The target is the broad specificity phosphatase PhoE from Actinomycetes.

Target sequence: MTRLHLVRHGRPRPDDRRAAEWPLDPSDEGVTKLRRSGVLPERGRWFSSPEPKAFATARALTDGALGLVDGLREMTRPARAWLDTAEWAALVRRSMTEPDTPAAPGWESARATTERVVGVVARIRESCPGEEIVLVGHGTAWTLLVAALTGRPPDLEAWERLRLPDHCLLEVGDETARVLASWGSWADRA

Starting minibinder: GTVQYYHDYEKLAEKYSKEEIKEIIKKAVKKILKLFGVKDIKDVDVKAWVTDEGFLVVEVKEKN

Folding the sequences together gives this model.
């Protein structure tokens, strides 16, 4: 059994780069509030997506060694045209409801994203026997991971309500997982 | 600090030669140095190895 902490990165500062390259907003206090909430372990193995906003979130949360894991990156979603927020959210929702089909050209399918993230998380767990694990990453990737580990459909309503940052705690066994702390529950303690 | 970059070694070994993997290691080091804000490779120790779980790990540790 593994205690697995999933952390969604803090608020990005959008700029003229691709979204995957956006930095963490240095003025946002959300990551500091998450650290102060006490939900994260004092001793644990820390890994993050290599995307700058996730790495910076992890660096703000731990002073210890940090593993960058490429497989923890968000679903690949290249821009192909201007989309407003509602159109973009509709594509993300479609990707989760039609998991074998990329929602737009160049996108990963939800199935491919799930297989990538589940696979790398399993190997991280094998590398850390008996240790609590903290993974810093992204909302779509985490929604798909939780769905796969718990044997449930992706929770689109939870995805839409995810905070920046956010935290979820799972207990992961050989065949099943259960939620020990749901998304958002840390905020009542901050 | 210490930062490690984890790669799927099995997938890399299927697609790339040992020489190409050395270039991948060099690119990983550059990416870590950029994220760390370290300007000179002389200020870090670098190691790379493959784990039993199939990860290629590239480790960059700042010298004190």
């Amino acid at each position: 059994m593994t205690r697995l902490h999933l952390v969604r990165h803090g608020r990005p500062r959008p700029d003229d780069r691709r979204a995957a390259e956006w930095p963490l907003d240095p003025s946002d206090e959300g990551v500091t509030k998450l650290r102060r909430s006490g939900v994260l372990p004092e001793r644990g193995r820390w890994f993050s997506s290599p995307e700058p906003k996730a790495f910076a979130t992890a660096r703000a949360l731990t002073d210890g060694a940090l593993g960058l894991v490429d497989g923890l990156r968000e679903m690949t979603r290249p821009a192909r045209a201007w989309l407003d927020t509602a159109e973009w959210a509709a594509l993300v929702r479609r990707s989760m409801t039609e998991p074998d089909t990329p929602a737009a050209p160049g996108w990963e399918s939800a199935r491919a994203t799930t297989e990538r993230v589940v696979g790398v998380v399993a190997r991280i767990r094998e590398s850390c026997p008996g240790e609590e694990i903290v993974l810093v990453g992204h909302g779509t990737a985490w929604t798909l991971l939780v769905a796969a580990l718990t044997g449930r459909p992706p929770d689109l309503e939870a995805w839409e309500r995810l905070r920046l940052p956010d935290h979820c705690l799972l207990e992961v066994g050989d065949e099943t997982a259960r939620v020990l702390a749901s998304w958002g529950s840390w905020a009542d303690r901050a | 600090g210490t930062v490690q970059y984890y790669h799927d070694y099995e997938k890399l070994a299927e697609k790339y030669s040992k020489e190409e993997i050395k270039e991948i290691i060099k690119k990983a080091v550059k990416k870590i140095l950029k994220l760390f804000g370290v300007k000179d490779i002389k200020d870090v120790d670098v190691k790379a190895w493959v784990t039993d779980e199939g990860f290629l790990v590239v480790e960059v540790k700042e010298k004190n």

All structures and effects on binding described here are predicted by computation, and none has been measured at the bench.

## Candidate 1: E53D

E53D makes the binder less likely to bind, by the model, so the starting design remains the incumbent. Binder Glu53 sits in a loop and rests against Glu126 and Ser127 on a target helix. Aspartate keeps the charge but is one methylene shorter, and may not reach that surface. This is only an inference, since the altered binder cannot be placed with confidence.

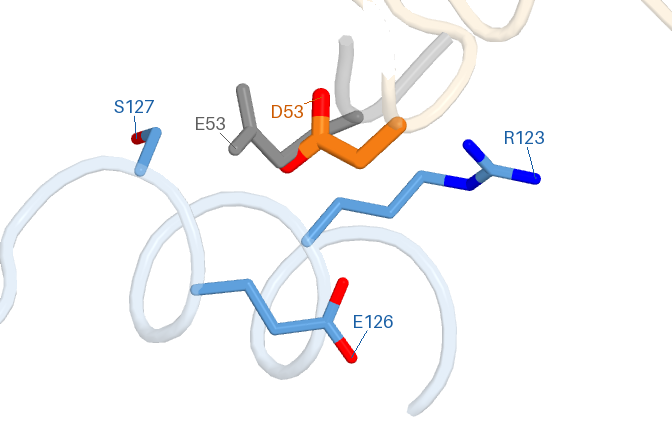
E53D beside target Arg123, Glu126 and Ser127, with the old side chain in gray, the new one in orange and target residues in blue. These views use one predicted model apiece and draw its polar contacts as dashes; only those that persist from model to model count as bonds in the text.

## Candidate 2: F55H

The F55H replacement is inferior by the score. In the incumbent, Phe55 on the binder's third strand lies against target Val120, Arg123 and Ile124. Histidine yields no reliable docking arrangement, perhaps because its smaller, more polar ring is a poor partner for these largely aliphatic surfaces.

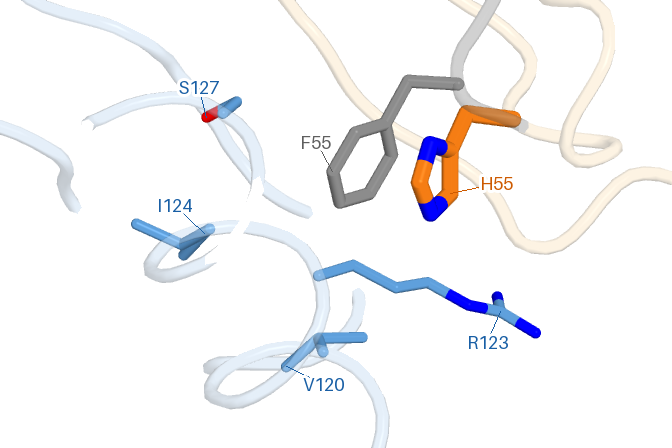
F55H with target Val120, Arg123, Ile124 and Ser127.

## Candidate 3: Y6M

With Y6M, the model rates binding as less likely. Tyr6, on the binder's first strand, pairs through its backbone with target Leu68 and also touches Phe47, Gly67, Leu68 and Val69. The methionine version has no well-defined position on the target, which suggests that a flexible chain covers this sheet surface less well than a flat ring.

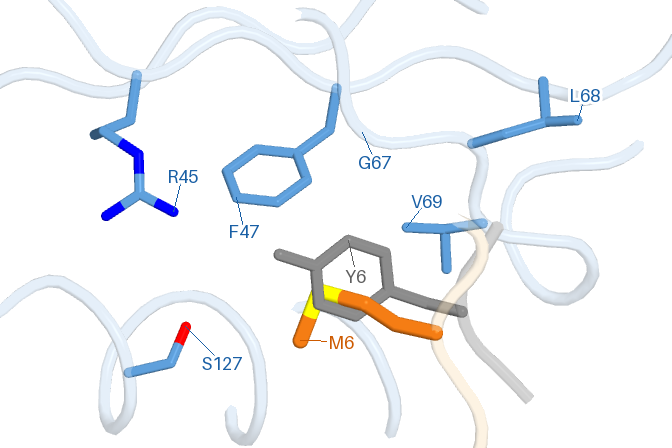
Y6M among target Arg45, Phe47, Gly67, Leu68 and Val69.

## Candidate 4: Q4H+Y6A

Together, Q4H+Y6A are inferior to the incumbent by the score. Both positions belong to the binder strand that pairs with the target, Gln4 making backbone hydrogen bonds with target Leu66 and Leu68. No trustworthy complex emerges. Losing the Tyr6 ring is a plausible cause, but its effect cannot be separated from that of the histidine.

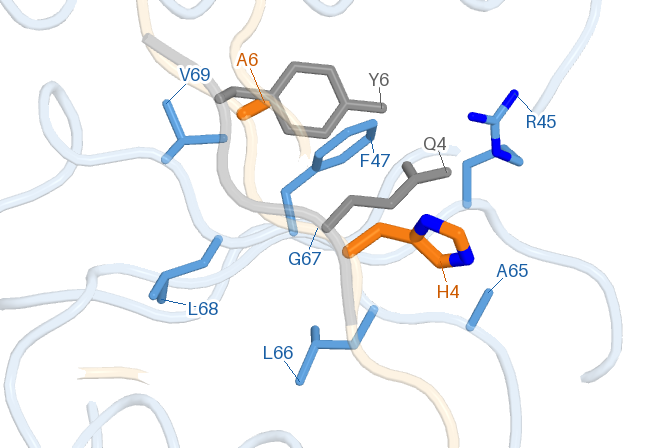
Q4H+Y6A alongside target Phe47 and the stretch from Ala65 to Val69.

## Candidate 5: K31F+L35M

K31F+L35M is far more likely to bind, by the model, and becomes the incumbent. Both replacements lie in the binder's second helix. Lys31 has no persistent contact with the target, whereas Phe31 reaches target Pro50 and Leu68. Met35 leans on the target's Phe55, just as Leu35 does, and binder Tyr5 gives up its contact with Pro50. The added nonpolar packing at position 31 is an attractive explanation, although the gain belongs to the pair.

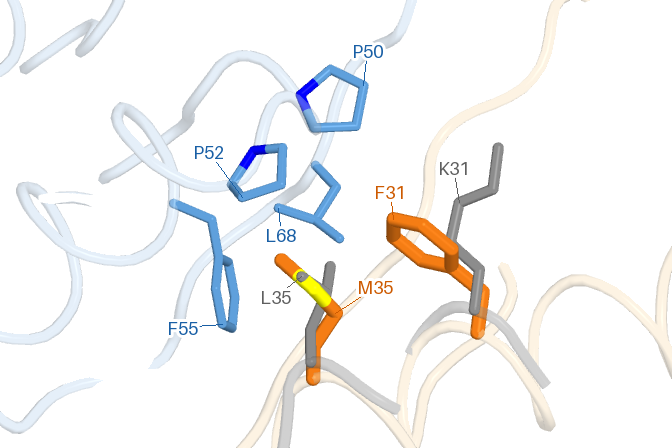
K31F+L35M facing target Pro50, Pro52, Phe55 and Leu68.

## Candidate 6: D8A

By the score, D8A is far inferior to the new incumbent. Asp8, on the binder's first strand, forms a salt bridge with target Arg123. Alanine has no carboxylate to offer, and the model no longer settles on a binding mode. The charge pair probably helps anchor this end of the strand.

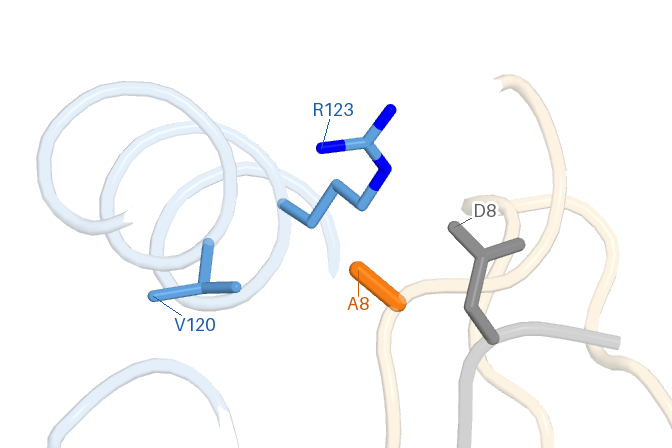
D8A near target Val120 and Arg123.

## Candidate 7: V3T

V3T leaves the design far less likely to bind, by the model. Val3, on the binder's first strand, touches target Phe55 and Leu68, while Thr3 keeps only Leu68. Binder Tyr5 also loses its hydrogen bond to target Asp70, and binder Phe36 comes away from target Arg59.

New contacts fail to compensate: Tyr5 regains target Pro50, and binder Tyr6 adds packing against target Leu68 and a backbone hydrogen bond with Asp70. In this incumbent, exchanging a methyl group for a hydroxyl seems to disturb the nonpolar packing without giving the hydroxyl a partner.

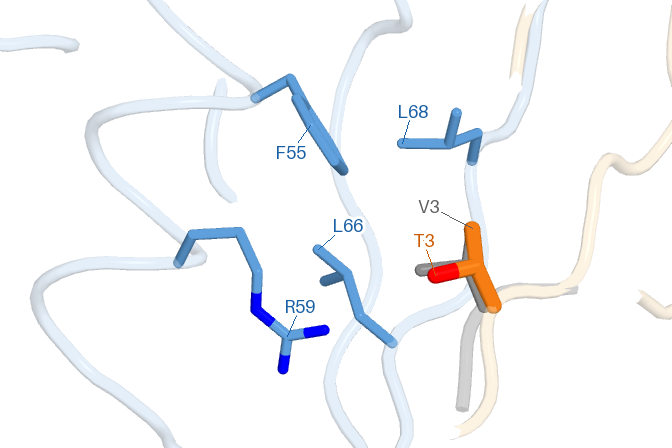
V3T with target Phe55, Arg59, Leu66 and Leu68.

## Candidate 8: Y6H+F36R

The pair Y6H+F36R is far inferior by the score. In the incumbent, binder Tyr6 covers target Phe47, Gly67 and Val69, and Phe36 on the binder's second helix rests against target Arg59. Histidine shrinks the first ring, and arginine would bring a positive charge close to another. Either could be responsible, and the predicted complex is too uncertain to show the new contacts.

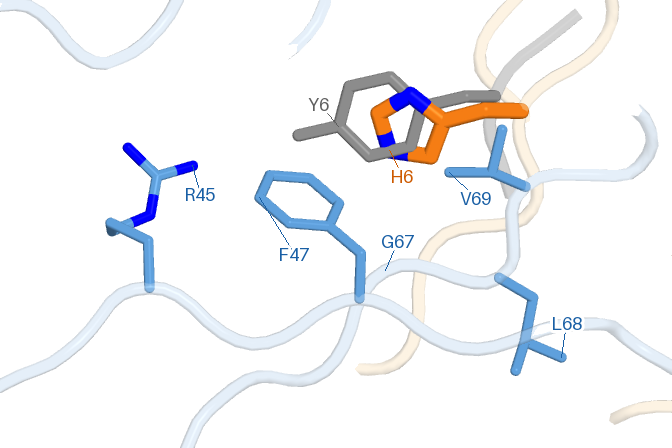
The Y6H replacement with target Arg45, Phe47, Gly67, Leu68 and Val69.

## Candidate 9: Y6F

Y6F is about level with the incumbent by the score, so tyrosine stays. Binder Phe6 preserves the contacts with target Phe47, Gly67 and Val69 and the backbone bond to Leu68, while neighbouring Tyr5 picks up target Pro50. Set beside the methionine result, this suggests that the six-membered aromatic ring matters and its hydroxyl is dispensable.

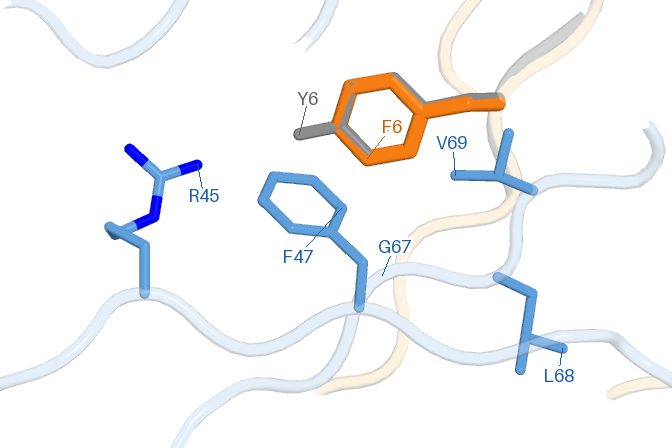
Y6F beside target Arg45, Phe47, Gly67, Leu68 and Val69.

## Candidate 10: F36L

F36L makes binding far more likely, by the model, and is carried forward. Binder Phe36 sits against target Arg59, whereas Leu36 only grazes Arg59 and the target's Phe55. The contacts alone do not explain so large a gain. One possibility is that the smaller side chain lets the helix seat more comfortably.

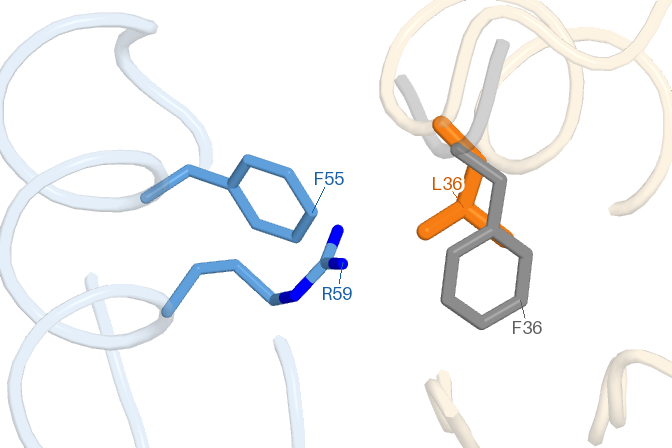
F36L next to target Phe55 and Arg59.

## Candidate 11: Q4V

Q4V comes out far inferior by the score. Binder Gln4 holds target Leu66 and Leu68 through backbone hydrogen bonds, and with valine the binder's placement becomes uncertain. Valine could make the same bonds and usually suits a strand, so the contacts leave this result unexplained. Evidently a position that pairs through its backbone can still be sensitive to its side chain.

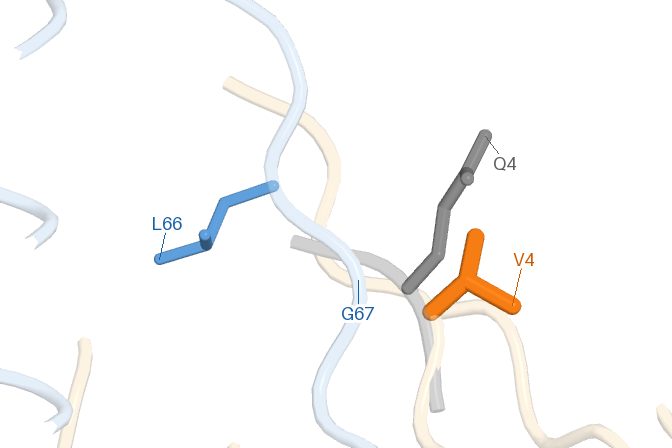
Q4V opposite target Leu66 and Gly67.

## Candidate 12: F55W

The F55W candidate is superior by the score and takes over as the incumbent. By this stage, binder Phe55 packs only against target Arg123. Trp55 retains that contact and adds a hydrogen bond to target Ser127, although the backbone of binder Gly54 loses its bond to Arg123. The indole probably helps by combining a broad face with a hydrogen-bond donor. Histidine can also donate, but lacks the same surface and reach.

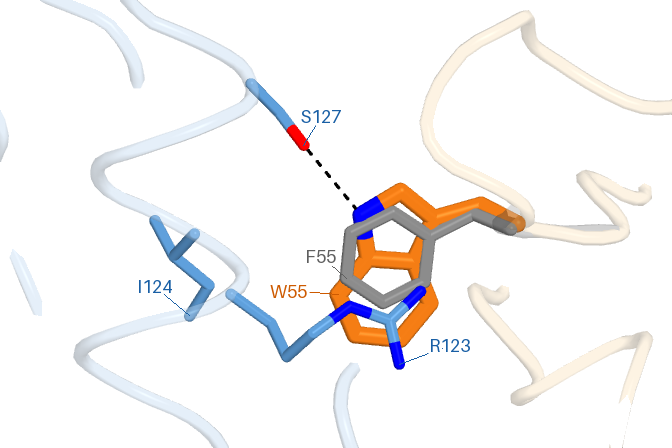
F55W with target Arg123, Ile124 and Ser127.

## Candidate 13: I24L+M35L

With I24L+M35L, the design is about as likely to bind as the incumbent, by the model, and neither replacement is kept. Both lie in the binder's second helix. Position 24 makes no lasting target contact with either residue, and Leu35 touches target Pro52 and Phe55 just as Met35 does. This hints that Phe31 supplies most of the gain from K31F+L35M, though the accompanying changes prevent a clean comparison.

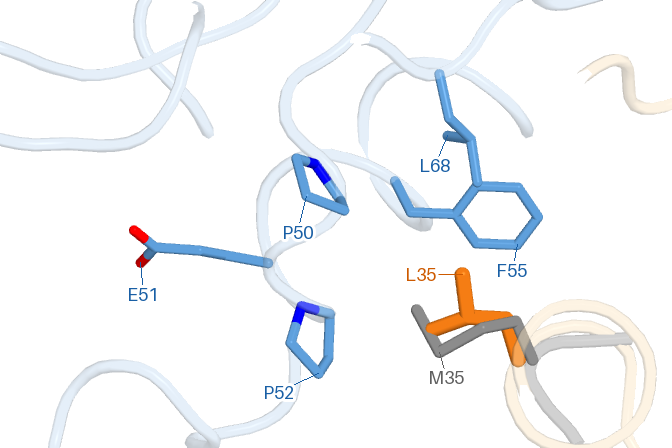
The M35L replacement near target Pro50, Pro52, Phe55 and Leu68.

## Candidate 14: T2N

T2N leaves the score essentially unchanged, and the incumbent keeps threonine. Near the start of the binder's first strand, Thr2 and Asn2 both touch target Ala65 and pair through the backbone with Leu66. Either small polar side chain appears adequate here.

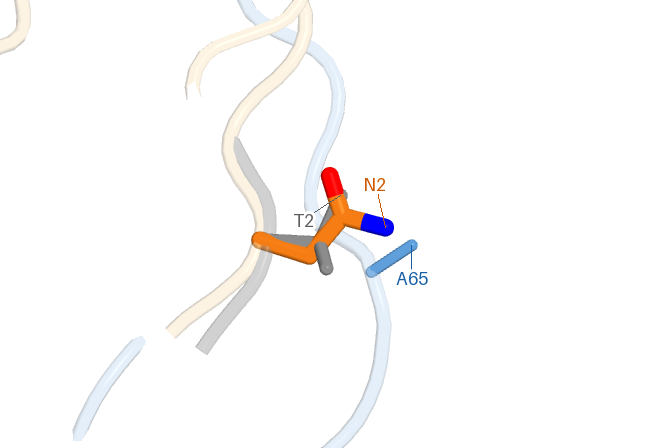
T2N beside target Ala65.

## Candidate 15: V3T

Made in the present incumbent, V3T is about even by the score and is not adopted. Binder Thr3 now keeps both of valine's contacts, target Phe55 and Leu68, and forms a hydrogen bond to target Arg59. The backbone of binder Thr2 also bonds to Arg59, and binder Leu36 settles against the target's Phe55.

The same replacement is very costly in candidate 7, which lacks F36L and F55W. The smaller residue at position 36 may free Arg59 to partner the hydroxyl, but the two intervening changes are not tested separately with Thr3.

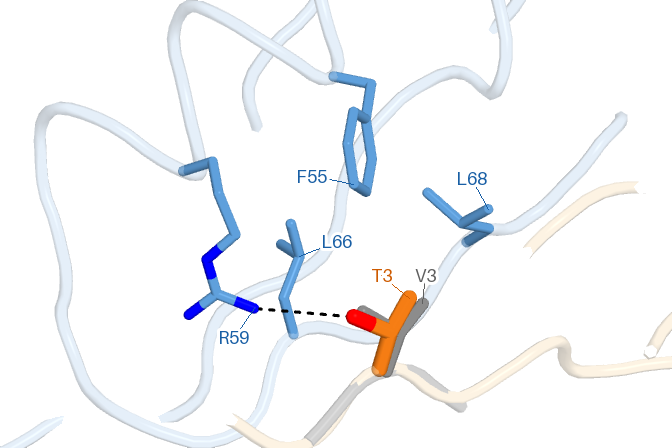
V3T among target Phe55, Arg59, Leu66 and Leu68.

## What the target wants from a binder

The best design in the series carries K31F+L35M+F36L+F55W. By the model, it is far more likely to bind than the starting design, and its interface is predicted with confidence.

Final sequence: GTVQYYHDYEKLAEKYSKEEIKEIIKKAVKFILKMLGVKDIKDVDVKAWVTDEGWLVVEVKEKN

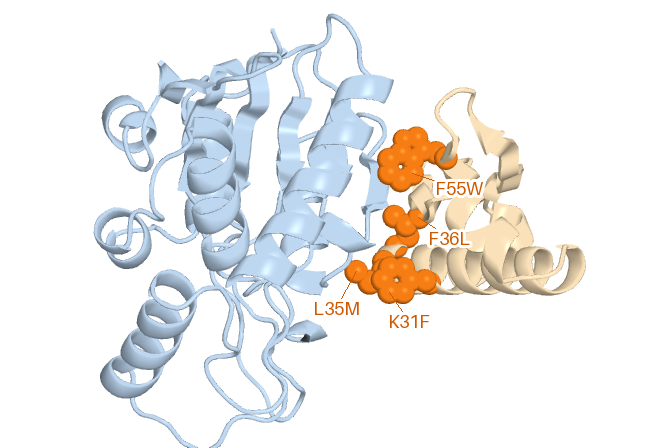
The whole final complex, with the target in pale blue, the binder in pale orange and the side chains that differ from the start as orange spheres.

The predictions favor a binder strand whose positions 2, 4 and 6 pair through the backbone with target Leu66 and Leu68. Position 2 accepts threonine or asparagine, position 4 prefers glutamine to valine, and position 6 does best with tyrosine or phenylalanine over target Phe47, Gly67 and Val69. Between them, binder Tyr5 meets target Leu68 and Asp70, and binder Val3 covers target Phe55 and Leu68. Threonine can stand in for that valine only in some surroundings.

On the binder's second helix, the favored set is nonpolar: Phe31 against target Pro50 and Leu68, methionine or leucine at 35 against target Pro52 and Phe55, and leucine in preference to phenylalanine at 36. Target Arg123 is best served by a carboxylate at binder position 8 and a large aromatic ring at 55, where tryptophan also bonds to target Ser127, with binder Glu53 alongside.

The predictions argue against removing the charge of Asp8, shortening Glu53, putting histidine at binder position 55 or giving up the ring at position 6. Arginine at 36 is also suspect, although it is tested only as part of a pair.